Minibinder substitutions against a Flavobacteriales shikimate kinase

The binder covers a mostly helical surface of shikimate kinase from Flavobacteriales, where phenylalanines, a leucine and a tyrosine-bearing loop sit among charged side chains. It is a 65-residue minibinder with two helices joined by a loop. All structures and binding outcomes here are computed predictions, with no affinity measurements to back them.

Target sequence: MKIILIGYMASGKTTIGRLISESLELPFYDLDTIIEQELKATINEIFEQKGELFFRKKEREVLESFFKKTDNYVLALGGGTPCYYDNFDLYQKEVVKSFYLKASVTTLSERLKFQKNTRPILVNLNDEALNEFVAKHLFERNFFYNQVQTVISVDDKNETEIVSEILSKLA

Starting binder: MSLEDMTKEEKIEFLEDDIEILFKNLGIHHKAAKALGRTEPSIDEQSILEDIVEKTKKLEEVLSE

Each variant is made from the current lead, initially the starting binder, and compared with it.

1. Ile48 to Phe changes a residue in the binder's second helix that rests against target Tyr84. The substitution is predicted to diminish binding and is dropped. Phe48 meets the same tyrosine and finds no new partner, so the larger, more rigid ring may simply fit less well.

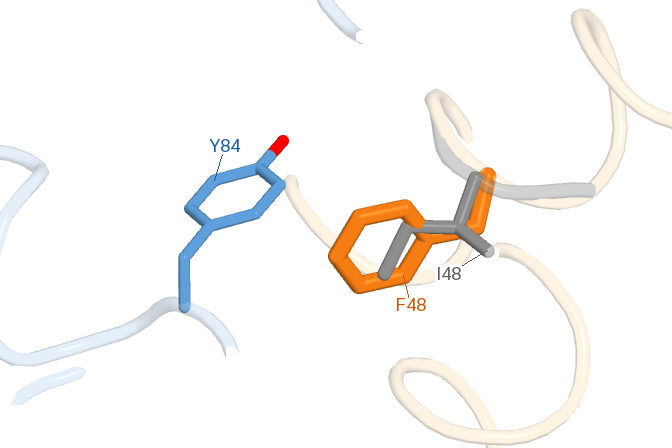
Ile48 to Phe beside target Tyr84, with the old side chain in gray, the new one in orange and target residues in blue. Here and below, any dashes link polar atoms that lie close in one sampled model; a bond that most other predictions lack is treated as absent in the text.

2. Leu36 to Val, in the first helix, comes with Asp51 to Arg in the second. Leu36 leans on target Glu140, while Asp51 sits near the like charge of target Glu52. The pair comes out behind in the prediction and is not kept. Although arginine looks like a natural partner for Glu52, the variant has no reliably modelled binding position, and neither substitution can be singled out.

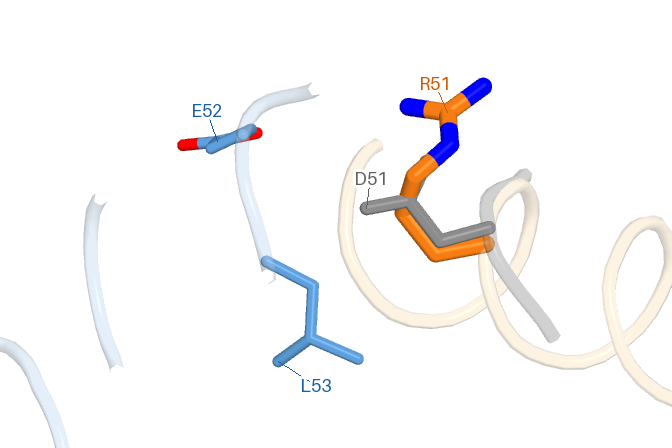
Asp51 to Arg, with target Glu52 and Leu53.

3. Ser42 to Ala removes a hydroxyl from a binder loop residue touching target Glu140. Predicted binding is essentially unchanged, and serine stays. Alanine keeps the contact, which suggests the hydroxyl adds little.

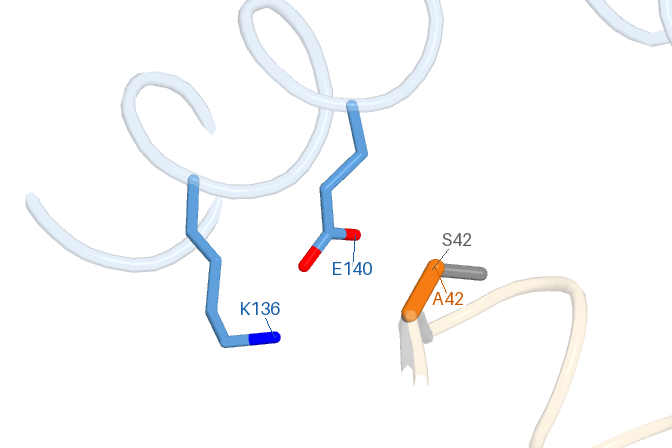
Ser42 to Ala, with target Lys136 and Glu140.

4. Ala35 to Tyr enlarges a first-helix residue lying against target Phe143. The prediction is about level, so the lead keeps alanine. Tyr35 touches the same phenylalanine and nothing more; there seems to be room for a ring but little reward for it.

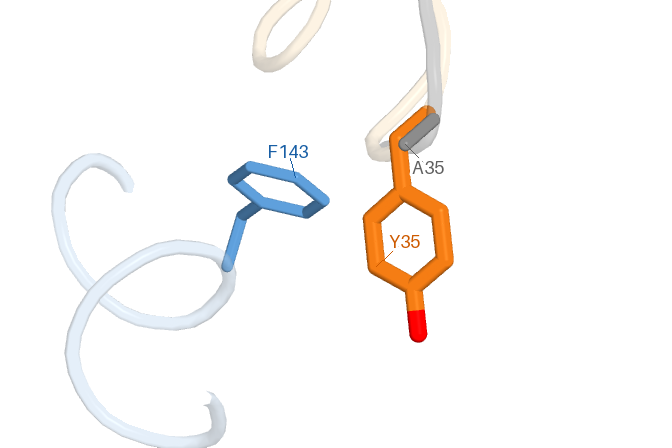
Ala35 to Tyr, with target Phe143.

5. Leu22 to Phe is paired with Asp44 to Leu. In the first helix, Leu22 contacts target Leu53; in the second, Asp44 hydrogen-bonds to target His137 and forms a salt bridge with Arg141. Together the substitutions are predicted to destabilize the complex severely, and both are discarded. No dependable binding arrangement emerges. Leucine cannot make the aspartate's polar bonds, and phenylalanine may crowd Leu53, but their effects cannot be separated.

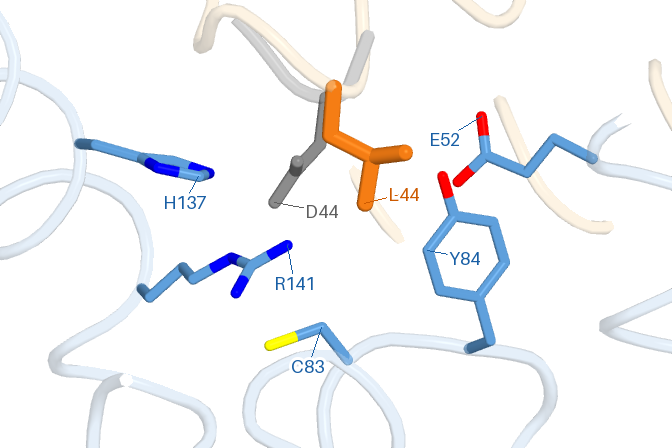
Asp44 to Leu, overlaid on the earlier design's pose, with target Glu52, Cys83, Tyr84, His137 and Arg141.

6. Leu22 to Ala, on its own, shortens the binder side chain that meets target Leu53. This variant falls far behind in the prediction and is set aside. Its placement on the target is uncertain. The likely loss is the hydrophobic contact between the leucines, though Leu22 might also support the binder's own fold.

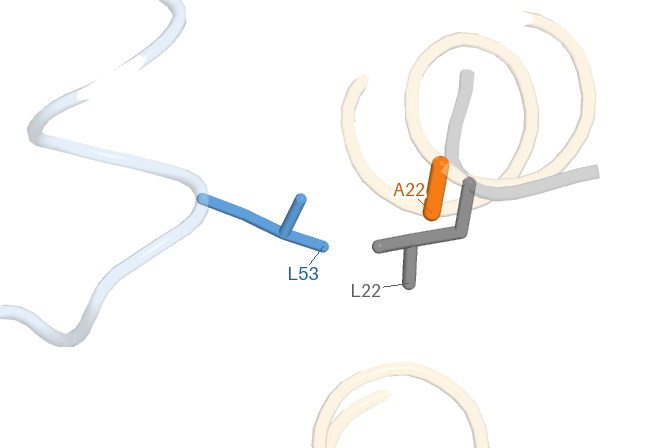
Leu22 to Ala, with target Leu53.

7. His29 to Gln and Ser47 to Arg alter both binder helices. His29 hydrogen-bonds to the backbone of target Cys83 and touches Phe144, while Ser47 hydrogen-bonds to target Glu52. The pair is predicted to boost binding and becomes the current lead. Gln29 preserves the histidine's contacts. Arg47 forms a salt bridge with Glu52 and a hydrogen bond to target Tyr84, despite the nearby positive charges of target Arg56 and Arg141. Binder Ile21 also picks up target Lys57. The arginine's new bonds are a plausible explanation, but this variant cannot divide the credit.

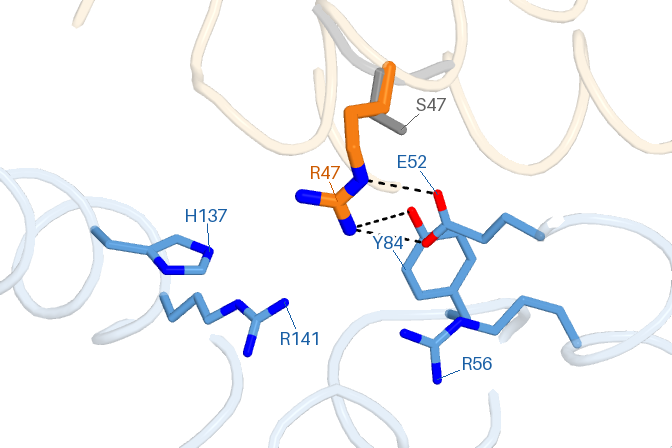
Ser47 to Arg, with target Glu52, Arg56, Tyr84, His137 and Arg141.

8. Val53 to Ala trims a residue in the binder's second helix that has no consistent contact with the target. Predicted binding hardly moves, and valine is retained. Alanine also stays clear of the target, which probably explains the indifference.

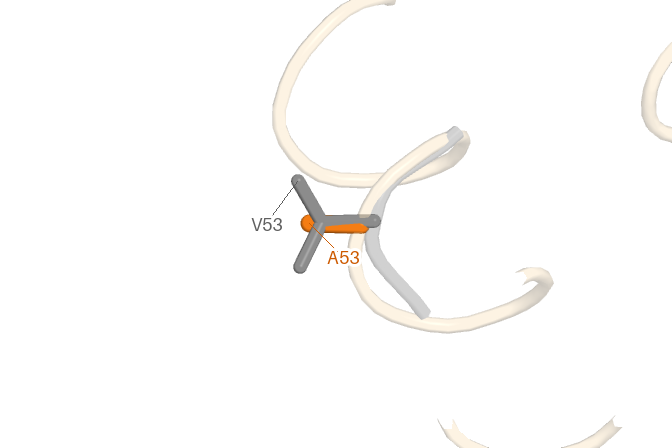
Binder Val53 to Ala, with no target residue near enough to draw.

9. Asp18 to Phe replaces a first-helix residue that touches target Leu53 and forms a salt bridge with Lys57. The substitution is predicted to diminish binding sharply and goes no further. The binder can no longer be placed with confidence. Phenylalanine cannot pair with the lysine's charge, and its bulk may add to the trouble.

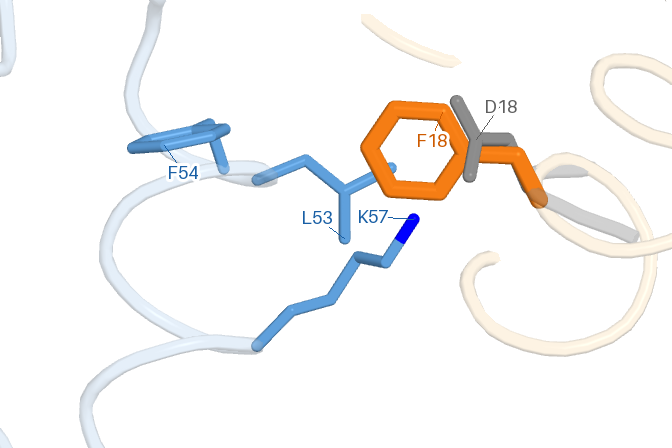
Asp18 to Phe, overlaid on the earlier design's pose, with target Leu53, Phe54 and Lys57.

10. Ala32 to Glu accompanies Pro41 to Ser. Ala32, in the first helix, nestles against target Phe143 and Phe144, while Pro41 in the loop only grazes target Lys136 and Glu140. The prediction puts this variant far behind, leaving the lead as it is. Both new residues keep the old partners, but binder Ala35 loses Phe143 and Leu36 loses Glu140. A carboxylate pressed against aromatic rings may push the helix away, or removing proline may loosen the loop; either could contribute.

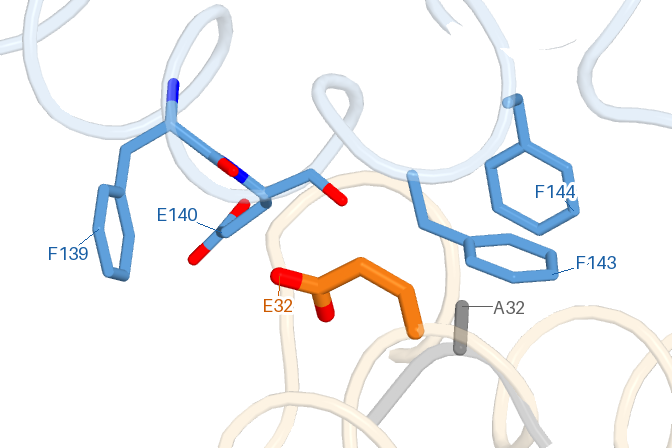
Ala32 to Glu, with target Phe139, Glu140, Phe143 and Phe144.

11. Arg47 to Met swaps in a long, uncharged side chain where the binder bonds with target Glu52 and Tyr84, close to Arg56 and Arg141. It is predicted to destabilize the complex greatly, so arginine remains. Met47 contacts target Ile121, and binder Leu36 gains Phe143, but the salt bridge and hydrogen bond vanish. Those bonds apparently outweigh both the added hydrophobic contact and any relief from charge repulsion.

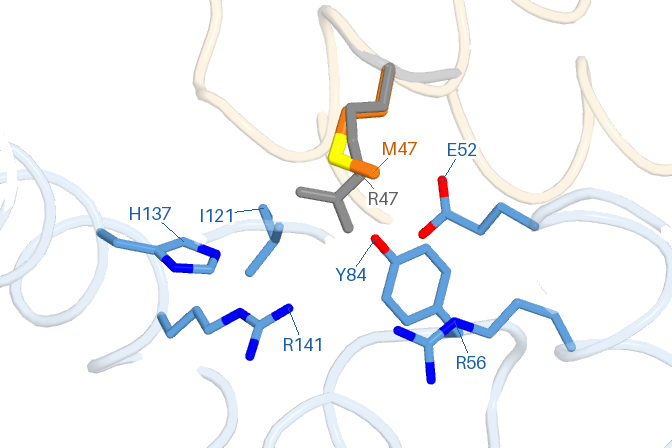
Arg47 to Met, with target Glu52, Arg56, Tyr84, Ile121, His137 and Arg141.

12. Asn25 to Phe changes a first-helix residue that lies against target Tyr85 and hydrogen-bonds to its backbone. The variant comes out far ahead in the prediction and takes over as the current lead. Phe25 gives up the hydrogen bond but reaches target Leu53, Arg56 and Tyr84 as well as Tyr85. Elsewhere, binder Leu36 gains Phe143, Ile28 loses Tyr85, and Gln29 loses its bond to Cys83. The ring probably fills a largely hydrophobic recess that asparagine leaves partly empty, more than repaying those losses.

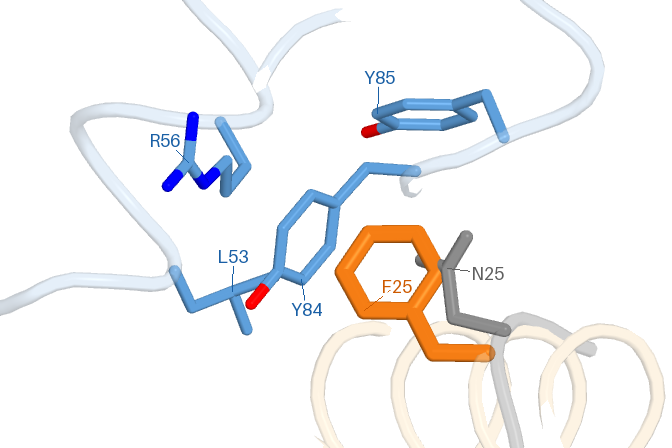
Asn25 to Phe, with target Leu53, Arg56, Tyr84 and Tyr85.

13. Met1 to Gln is combined with Phe25 to Tyr. Met1, at the binder's tip, has no regular target partner, whereas Phe25 sits among target Leu53, Arg56, Tyr84 and Tyr85. Predicted binding drops steeply, and neither substitution is kept. Tyr25 has the same neighbors, Gln1 brushes target Lys50, and binder Gln29 recovers its bond to the Cys83 backbone. These contacts do not explain the drop. Burying the tyrosine hydroxyl may be costly, but that is not tested separately from Gln1.

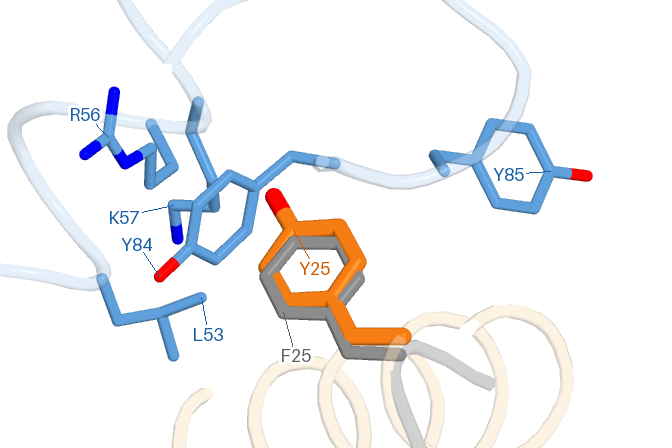
Phe25 to Tyr, with target Leu53, Arg56, Lys57, Tyr84 and Tyr85.

14. Leu36 to Met puts a more flexible side chain where the binder touches target Glu140 and Phe143. The result is a near tie in the prediction, and leucine stays. Met36 keeps Phe143 and trades Glu140 for Asn142, while binder Ile28 regains Tyr85 and Arg38 contacts Glu140. The contacts seem to shift without net benefit.

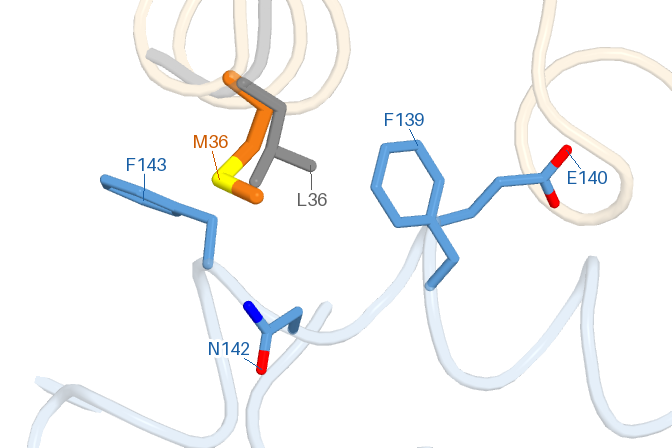
Leu36 to Met, with target Phe139, Glu140, Asn142 and Phe143.

15. Ile28 to Thr adds polarity to a first-helix position resting on target Phe144. Binding is predicted to stay about the same, so isoleucine is retained. Thr28 keeps Phe144 and hydrogen-bonds to the backbone of target Tyr85, while binder Leu36 loses Phe143. The new bond may just offset the reduced hydrophobic contact.

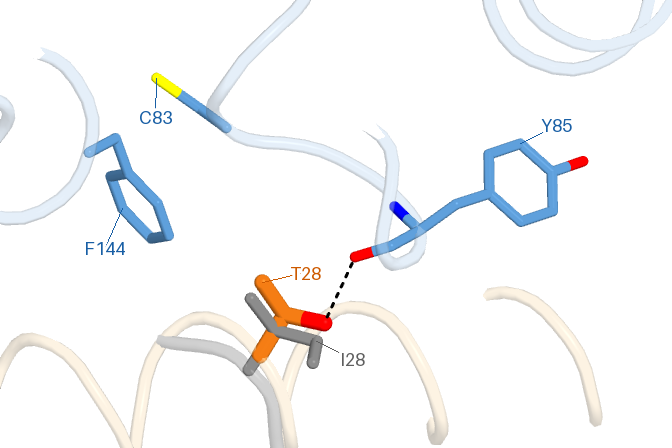
Ile28 to Thr, with target Cys83, Tyr85 and Phe144.

16. Asp51 to Glu lengthens a binder side chain that only skims target Glu52 and Leu53. The prediction shows no real difference, and the lead keeps aspartate. Glu51 lies against Leu53 and hydrogen-bonds to its backbone, but also brings its negative charge close to Glu52. The gain and the repulsion may cancel.

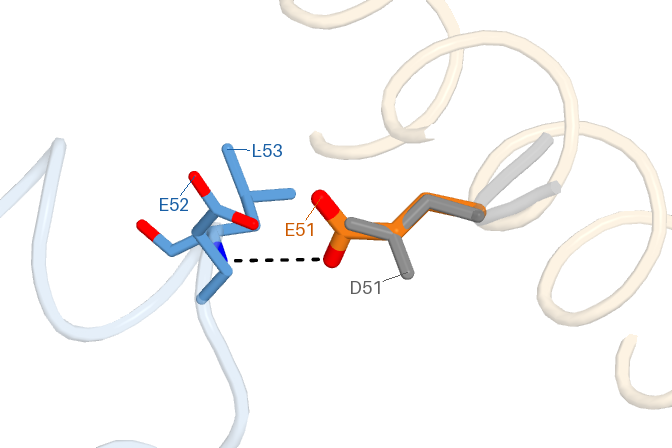
Asp51 to Glu, with target Glu52 and Leu53.

17. Ile21 to Val and Phe25 to Trp change adjacent turns of the binder's first helix. Ile21 touches target Lys57 and Tyr85, and Phe25 occupies the site formed by Leu53, Arg56, Tyr84 and Tyr85. The combination is predicted to diminish binding and is not adopted. Val21 keeps Tyr85 but exchanges Lys57 for Leu53, while Trp25 reaches no new partner. Tryptophan may be too large, or valine too short; the pair leaves that open.

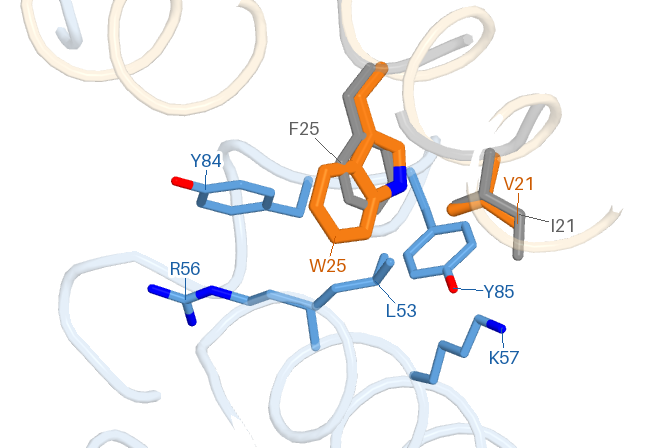
Phe25 to Trp and Ile21 to Val, with target Leu53, Arg56, Lys57, Tyr84 and Tyr85.

18. Asp18 to Phe is now tried with Phe25 in place, where the aspartate still touches target Leu53 and pairs with Lys57. It comes out far behind in the prediction and is discarded. Once again no trustworthy binding position is found, suggesting that the extra packing at position 25 cannot make up for replacing the salt bridge with a ring.

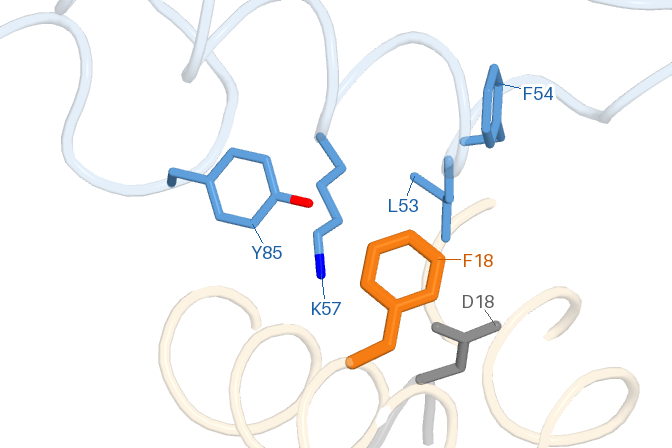
Asp18 to Phe, with target Leu53, Phe54, Lys57 and Tyr85.

The best design overall is variant 12, which carries Asn25 to Phe, His29 to Gln and Ser47 to Arg. It is predicted to bind far better than the starting binder, with a confidently modelled interface.

Final binder: MSLEDMTKEEKIEFLEDDIEILFKFLGIQHKAAKALGRTEPSIDEQRILEDIVEKTKKLEEVLSE

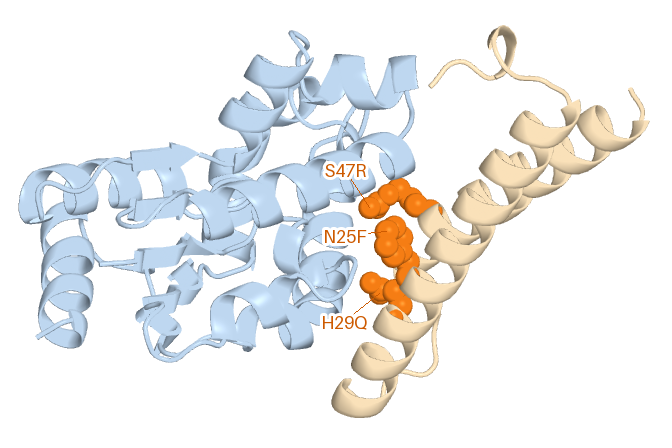
The whole final complex, with the target in pale blue, the binder in pale orange and side chains that differ from the start as orange spheres.

On the binder's first helix, the predictions favor phenylalanine at position 25, set among target Leu53, Arg56, Tyr84 and Tyr85. Nearby they favor leucine at 22 against target Leu53 and aspartate at 18 for Lys57. Further along, Ile28, Gln29, Ala32, Ala35 and Leu36 cover target Phe143 and Phe144. On the second helix, they favor arginine at 47 to bond with target Glu52 and Tyr84, and isoleucine over phenylalanine at 48. Binder Ile43 lies against target Phe133, Lys136 and His137, and Asp44 bonds with His137 and Arg141, though neither is tested alone.

The predictions argue against Phe18, Ala22 and Met47, each of which removes a salt bridge or hydrophobic bulk. Tyr25, Trp25, Glu32 and Leu44 also warrant caution, although each fares poorly only alongside another substitution. Binder positions 28, 35, 36, 42, 51 and 53 each tolerate an alternative, with no predicted gain in binding.